Mutating a nanobody against a Vogesella DUF1850 protein

The target is a DUF1850 domain-containing protein from Vogesella, possibly a single domain of it, with this sequence: MALCLSAGGASIKLAVSAFSLVWLHSIEKIDWQEDWQVGSDTLTLATAWVKGSGAGMEIPDGAVHEGGRWRYHPRLQVAQLSLVRSAYSPDYRLCLPGQPCRPLADWLPAAATPTEIRACREEDAAR

Its binding site combines β-strands rich in aromatic and aliphatic side chains with loops that carry both nonpolar and acidic residues. The binder is a 122-residue nanobody, and both chains are numbered sequentially.

The starting design is: DVQLVESGGGLVQPGGSLRLSCAASGFLLEKYIVGWFRQAPGKEREFIGAISEIINIKWYAYSEKGRFTISRDNSKNTLYLQMNSLRPEDTAVYYCAAQRTLILVLEEFKYWGQGTLVTVSS

Predicted structure:
């Protein structure tokens, strides 16, 4: 199984079975982290983390405070994420197994919005 | 008071299109994660997709091949669901819902509309 990123006609296939998305809420200055698992045709949100108190936002029921962050297990299964990006705001960061987190722009320019993220098969012809 | 009101449901033939609307009053949709669910007769309510303007993400539950698109108009405080290439299995009551958390957690949708019926039948 693989992770496919696409935007503006460009497409990238990553041979991974997991990834994390990290982003900064520009007004609240709070890092959000989501740990995703890559299936054959779905993405599963396994763990989500919110640093701090959530800055006036509600903390989900069943969250556990751990290491200065709130952790929960949404167990959300989706086929696709669509990220609305801008060259004028902080970008999403993508974390792959065994690698430091990097801006999503390292793979696809921020101006190429929206960026679609989905599970794909290793044999799919993604160019 | 806080209200979500769906509209735009109706009878449509297979292959047809509908746009559902969800008008909010008493709160600003742009400050919430908002989304669409549906419930077919005899089935559990199922998640269709959601949008957050706060973190600029859309989530889609199905590989719909672009059949369903979620959008919003903040000037009208209204959420939309554009449904194309409709099939009989899309027949259901469609609900919009909102949650106050910044991360999508399906159990945290606490604000619900009353639903609008979509019937896809030849």
């Amino acid at each position: 199984m693989a992770l496919c990123l696409s935007a503006g006609g460009a497409s990238i296939k990553l041979a991974v079975s997991a990834f994390s998305l990290v982003w900064l809420h520009s007004i609240e200055k709070i890092d959000w982290q989501e740990d995703w698992q890559v299936g054959s045709d779905t993405l599963t949100l396994a763990t989500a983390w919110v640093k701090g108190s959530g800055a006036g936002m509600e903390i989900p029921d069943g969250a556990v405070h751990e290491g200065g962050r709130w952790r929960y297990h949404p167990r959300l299964q989706v086929a696709q994420l669509s990220l609305v990006r801008s060259a004028y705001s902080p970008d999403y960061r993508l974390c792959l197994p065994g690698q430091p987190c990097r801006p999503l722009a390292d793979w696809l320019p921020a101006a190429a919005t929206p960026t679609e993220i989905r599970a794909c098969r290793e044999e799919d012809a993604a160019r | 008071d806080v209200q979500l009101v769906e509209s735009g449901g109706g009878l449509v033939q297979p292959g047809g299109s509908l746009r559902l609307s969800c008008a909010a009053s008493g709160f600003l949709l742009e400050k919430y994660i908002v989304g669409w669910f549906r419930q077919a007769p005899g089935k559990e309510r199922e998640f269709i997709g959601a949008i957050s303007e706060i973190i600029n993400i859309k989530w889609y539950a199905y590989s719909e091949k672009g059949r369903f698109t979620i959008s919003r108009d903040n000037s009208k405080n209204t959420l939309y669901l554009q449904m194309n290439s409709l099939r009989p299995e899309d027949t259901a009551v469609y609900y919009c819902a909102a949650q106050r958390t910044l991360i999508l957690v399906l159990e945290e949708f606490k604000y619900w509309g009353q639903g609008t019926l979509v019937t896809v039948s030849s």

The nanobody's CDR2 and adjoining framework form backbone hydrogen bonds with target A79, Q80, S82 and V84, while CDR3 lies against the target's M57 to D61 loop and nearby hydrophobic residues. All structures and outcomes here are computed rather than measured, with each mutation judged from a predicted interface.

The starting design is the current lead, and the CDR3 mutation L104V comes out level with it. Valine keeps leucine's contact with target L76, which binder W59 now also reaches. The shorter side chain seems sufficient but offers no advantage, so leucine stays.

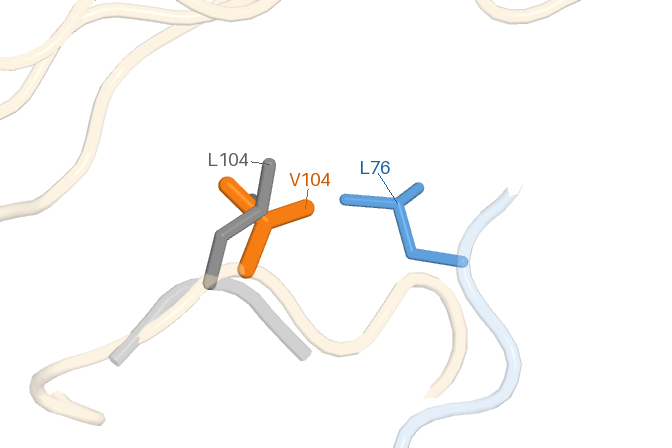
L104V beside target L76, with the old side chain gray, the new one orange and target residues blue. In every panel, a dashed line is a polar contact in that particular model; the text follows the consensus of the predictions, so the two can differ.

T101V, also in CDR3, comes out behind in the prediction. Both residues rest against target E58 and P60, so the contacts do not explain the loss. Threonine's hydroxyl may suit this acidic loop better than a methyl group.

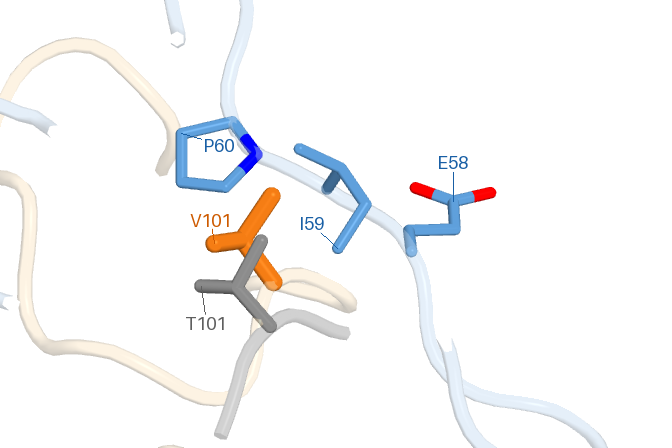
T101V with target E58, I59 and P60.

Pairing I55F in CDR2 with L104W puts the design far behind. Binder I55 sits against target W23 and W32, and L104 against target L76, but the variant cannot be placed reliably on the target. Either aromatic replacement may be too bulky.

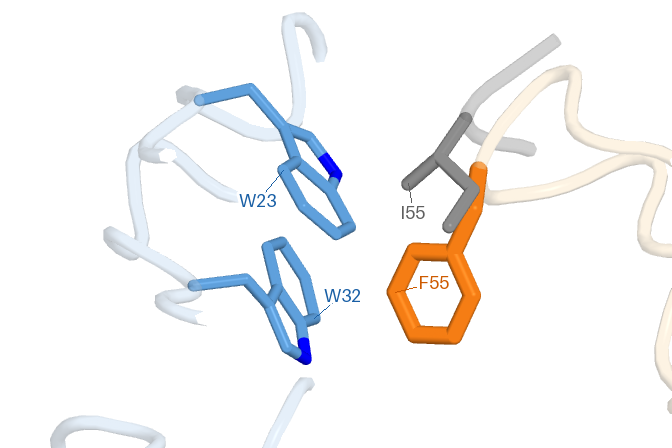
I55F with target W23 and W32.

I57F in CDR2 with V105P in CDR3 also falls far behind. Binder I57 normally meets target L83 and Y92, and V105 meets target P60 and Y72. With no dependable model of the new contacts, crowding by phenylalanine and backbone restriction by proline are both possible causes.

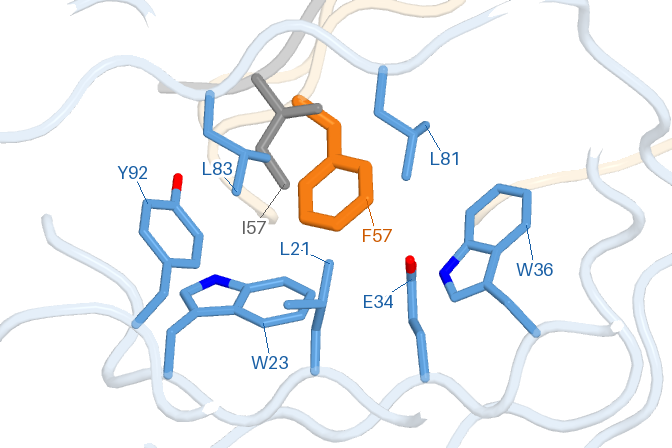
I57F among target W23, W36, L81, L83 and Y92.

The variant carrying T101W and L106M trails by a wide margin, and its binding geometry is uncertain. Tryptophan may not fit where threonine lies against target E58 and P60, although replacing the CDR3 leucine that contacts target L76 could also contribute.

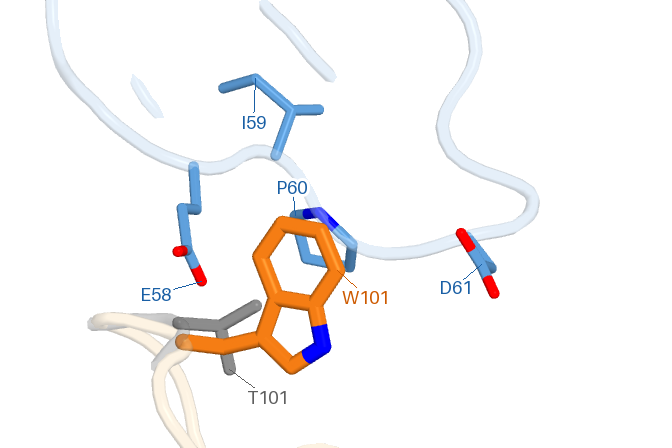
T101W beside target E58, I59, P60 and D61.

I54V in CDR2 and I103E in CDR3 together come out far behind. In the current lead, I54 touches target M57, and I103 occupies a patch formed by target A48, V50 and Y72. No reliable complex emerges, plausibly because burying a carboxylate on that nonpolar patch is costly.

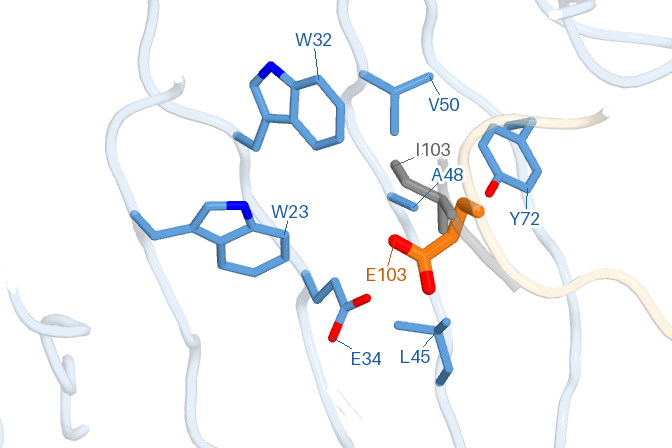
I103E with target residues including A48, V50 and Y72.

Combining K31A in CDR1 with L102Y and L104S in CDR3 produces a large setback. Binder K31 only grazes target M57, while the leucines cover target M57 and L76. The new arrangement is unresolved, but enlarging one leucine and making the other small and polar may spoil the loop's hydrophobic fit.

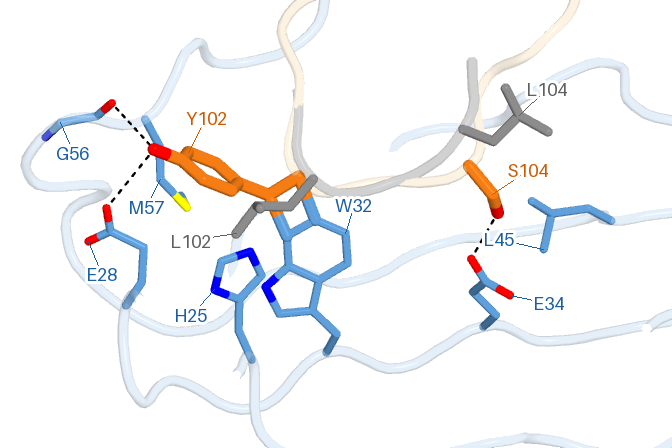
L102Y and L104S with target residues including W32 and M57.

I103F with E108N, both in CDR3, ties with the current lead and is not kept. Phenylalanine holds the isoleucine's contacts and adds target P60. Asparagine removes a negative charge near target D61 but gives up a hydrogen bond to that residue's backbone. Binder R100 gains contact with target G56 and M57 while losing its salt bridge to target E58, so gains and losses may cancel.

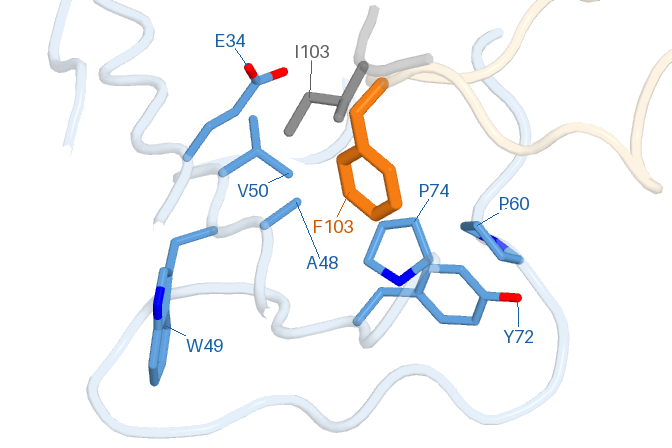
I103F among target A48, V50, P60 and Y72.

The prediction places I55L, I103D and L106F together far behind, without a trustworthy complex. The original residues contact target W23 and W32, the patch around target V50, and target L76, respectively. An acid at binder position 103 is again a suspect, though it is never tested alone.

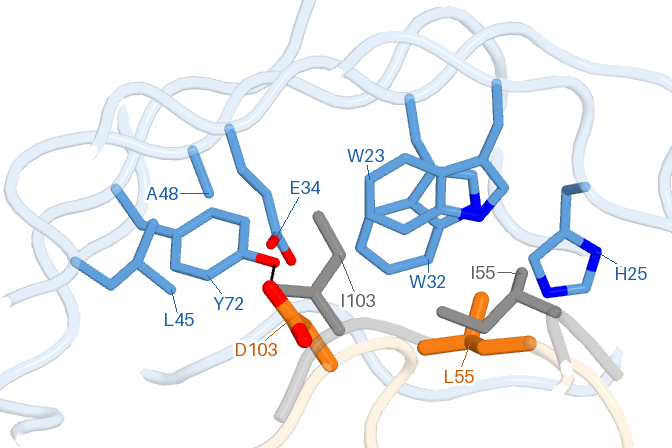
I103D and I55L with target residues including W23, W32, A48 and Y72.

W59V in CDR2 with E108I loses heavily and leaves the nanobody's placement unclear. Binder W59 spans target W36, V78 and L81, a surface that valine probably cannot cover. Isoleucine also lacks a polar group to replace glutamate's hydrogen bond to target D61.

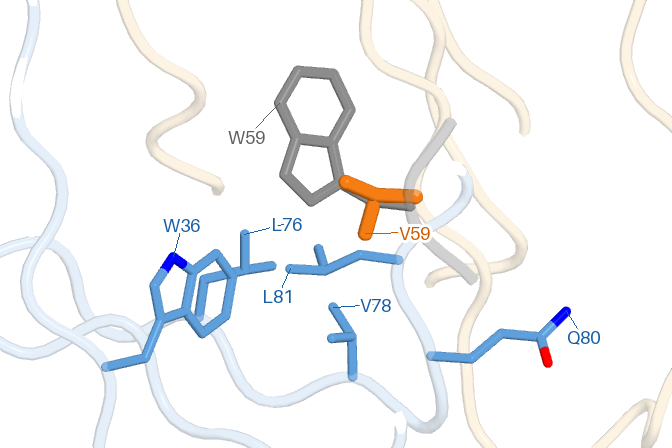
W59V with target W36, L76, V78, Q80 and L81.

I55P alone comes out ahead and becomes the current lead. Proline stays against target W23 and trades side-chain contact with target W32 for Y92. The backbone hydrogen bonds from binder positions 55 and 56 to target Y92 disappear, as does the contact of W59 with target W36. These changes do not readily explain a gain, but proline may hold CDR2 in a favorable shape.

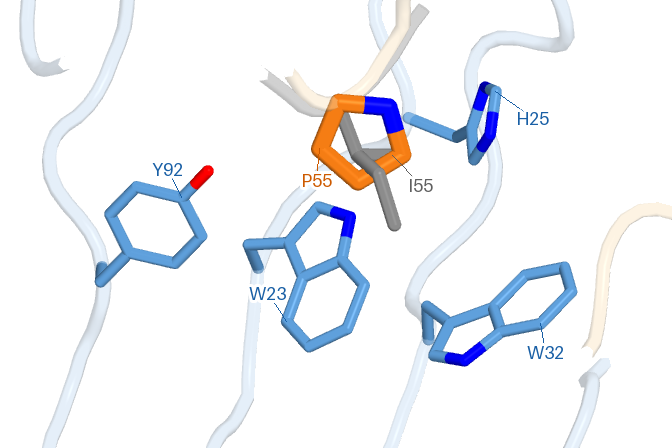
I55P with target W23, H25, W32 and Y92.

Adding I54W and E108N makes no appreciable difference, and neither is retained. Binder I54 now only brushes target S26, and tryptophan finds no stable partner. Asparagine again loses the hydrogen bond to target D61. Elsewhere, binder K110 gains a salt bridge to target E58 and L102 reaches target V50, while I103 leaves target W32.

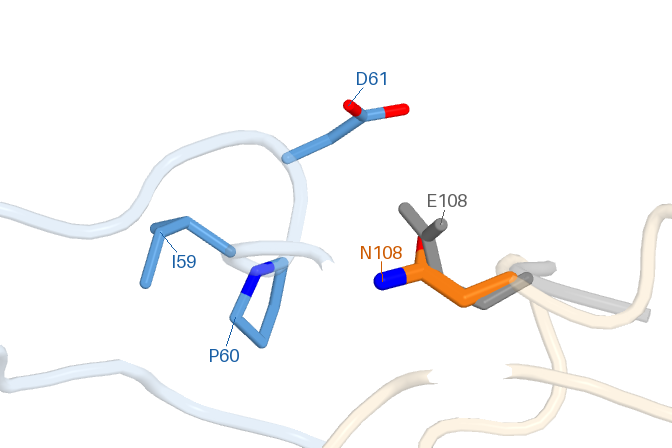
E108N beside target I59, P60 and D61.

L102P comes out level, leaving the current lead unchanged. Proline preserves leucine's contacts with target W32 and M57 and adds target V50, while binder V105 loses target P60. This position appears to tolerate a compact nonpolar ring.

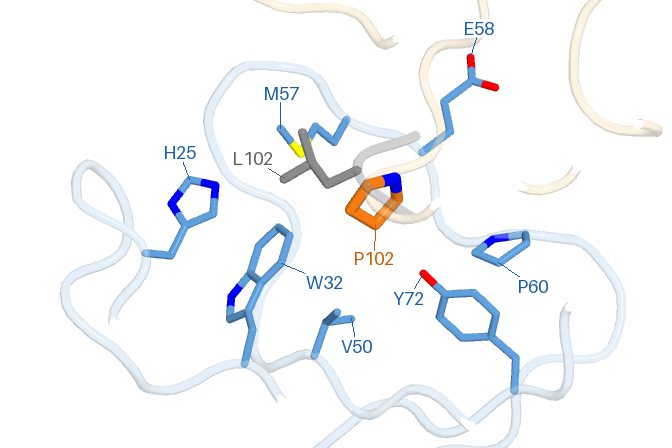
L102P with target residues including W32, V50 and M57.

K58T in CDR2 with L102M moves ahead in the prediction, and both are carried forward. Threonine keeps the backbone hydrogen bond to target S82, and methionine contacts target W32 and M57 as leucine does. The unchanged contacts leave the gain unexplained. Threonine's preference for extended strands could help, as could methionine's flexibility.

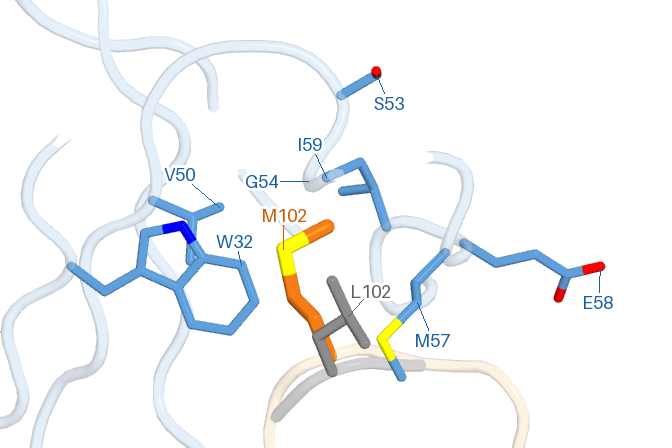
L102M with target residues including W32, V50 and M57.

With T58D and V105F, the design drops far behind and has no convincing docked structure. Aspartate favors strands less than threonine and may weaken pairing with target S82. Phenylalanine may overfill the space that valine occupies among target P60, Y72 and P74.

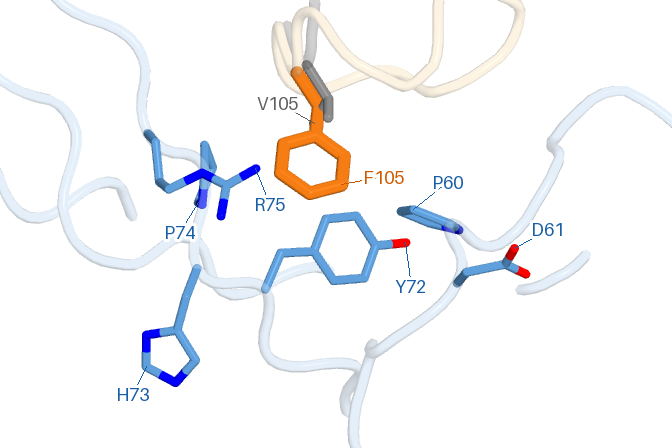
V105F with target residues including P60, Y72 and P74.

N56G in CDR2, together with R100A and L104D in CDR3, comes out far behind. In the current lead, N56 pairs with target V84, R100 bonds to target G56 and E58, and L104 covers target L76. The variant's contacts cannot be assigned, but alanine cannot form arginine's salt bridge, and aspartate is a poor chemical match for the target leucine.

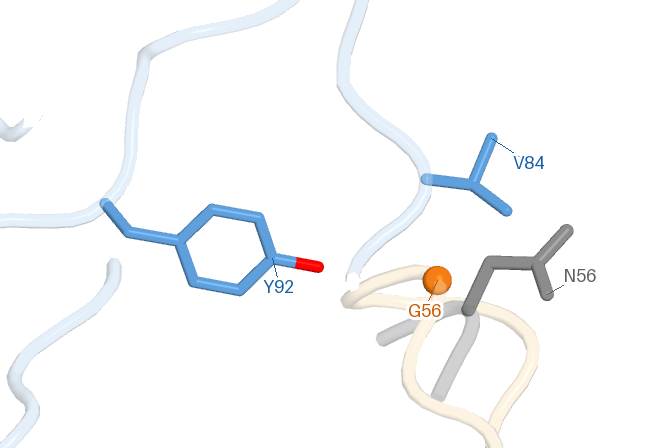
N56G beside target V84 and Y92.

The combination of S52L and N56G in CDR2 with R100K comes out far ahead and becomes the current lead. Leucine lightly touches target W32, where serine has no steady partner. Glycine loses side-chain contact with target V84 but keeps the backbone hydrogen bond. Lysine stays against target E58, exchanging arginine's salt bridge and its bond to target G56 for backbone pairing with target E58.

Nearby, binder I54 gains target W23, and P55 gains target W32 and a hydrogen bond to target Y92, while W59 loses target V78. CDR2 may be seated better, though no single mutation can take the credit. Since N56G is tolerated here, the preceding loss more likely involves R100A or L104D.

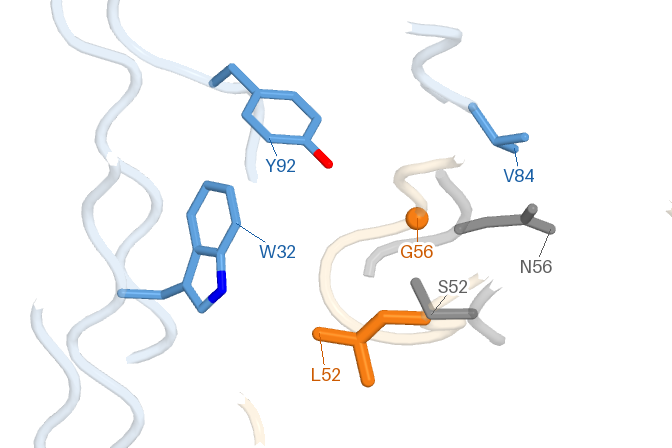
N56G and S52L with target W32, V84 and Y92.

This variant is the best overall and is far ahead of the start in the prediction. It carries S52L, I55P, N56G, K58T, R100K and L102M: DVQLVESGGGLVQPGGSLRLSCAASGFLLEKYIVGWFRQAPGKEREFIGAILEIPGITWYAYSEKGRFTISRDNSKNTLYLQMNSLRPEDTAVYYCAAQKTMILVLEEFKYWGQGTLVTVSS

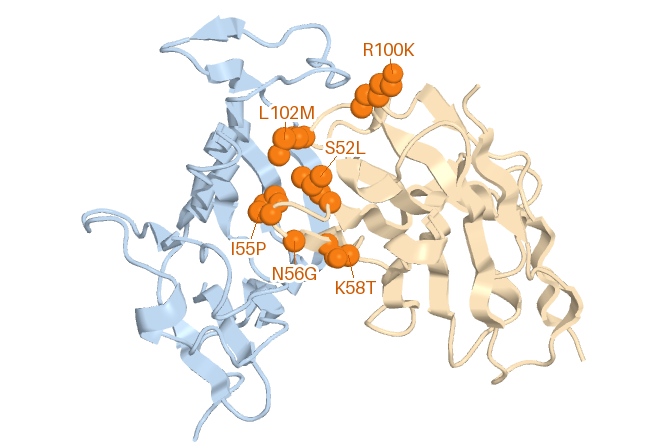
The final complex, with the target pale blue, the binder pale orange and the mutated side chains as orange spheres.

Against this target, the predictions favor backbone pairing supported by closely fitted nonpolar side chains. Binder G56, T58 and Y60 pair with the target's A79 to V84 segment, and K100 pairs with target E58. In CDR2, the favored residues are proline at 55 against target W23, W32 and Y92, isoleucine at 57 against target L83, and tryptophan at 59 against target E34, W36 and L81.

In CDR3, the predictions favor threonine at 101, a nonpolar residue such as methionine at 102, isoleucine or phenylalanine at 103, and modest aliphatic side chains at 104 to 106, facing target P60, Y72 and L76. They disfavor valine at binder position 101. The other warnings are less certain because they come from combined mutations: avoid acids at 58, 103 and 104, aromatic bulk at 55, 57, 101 and 104 to 106, and a small residue in place of W59.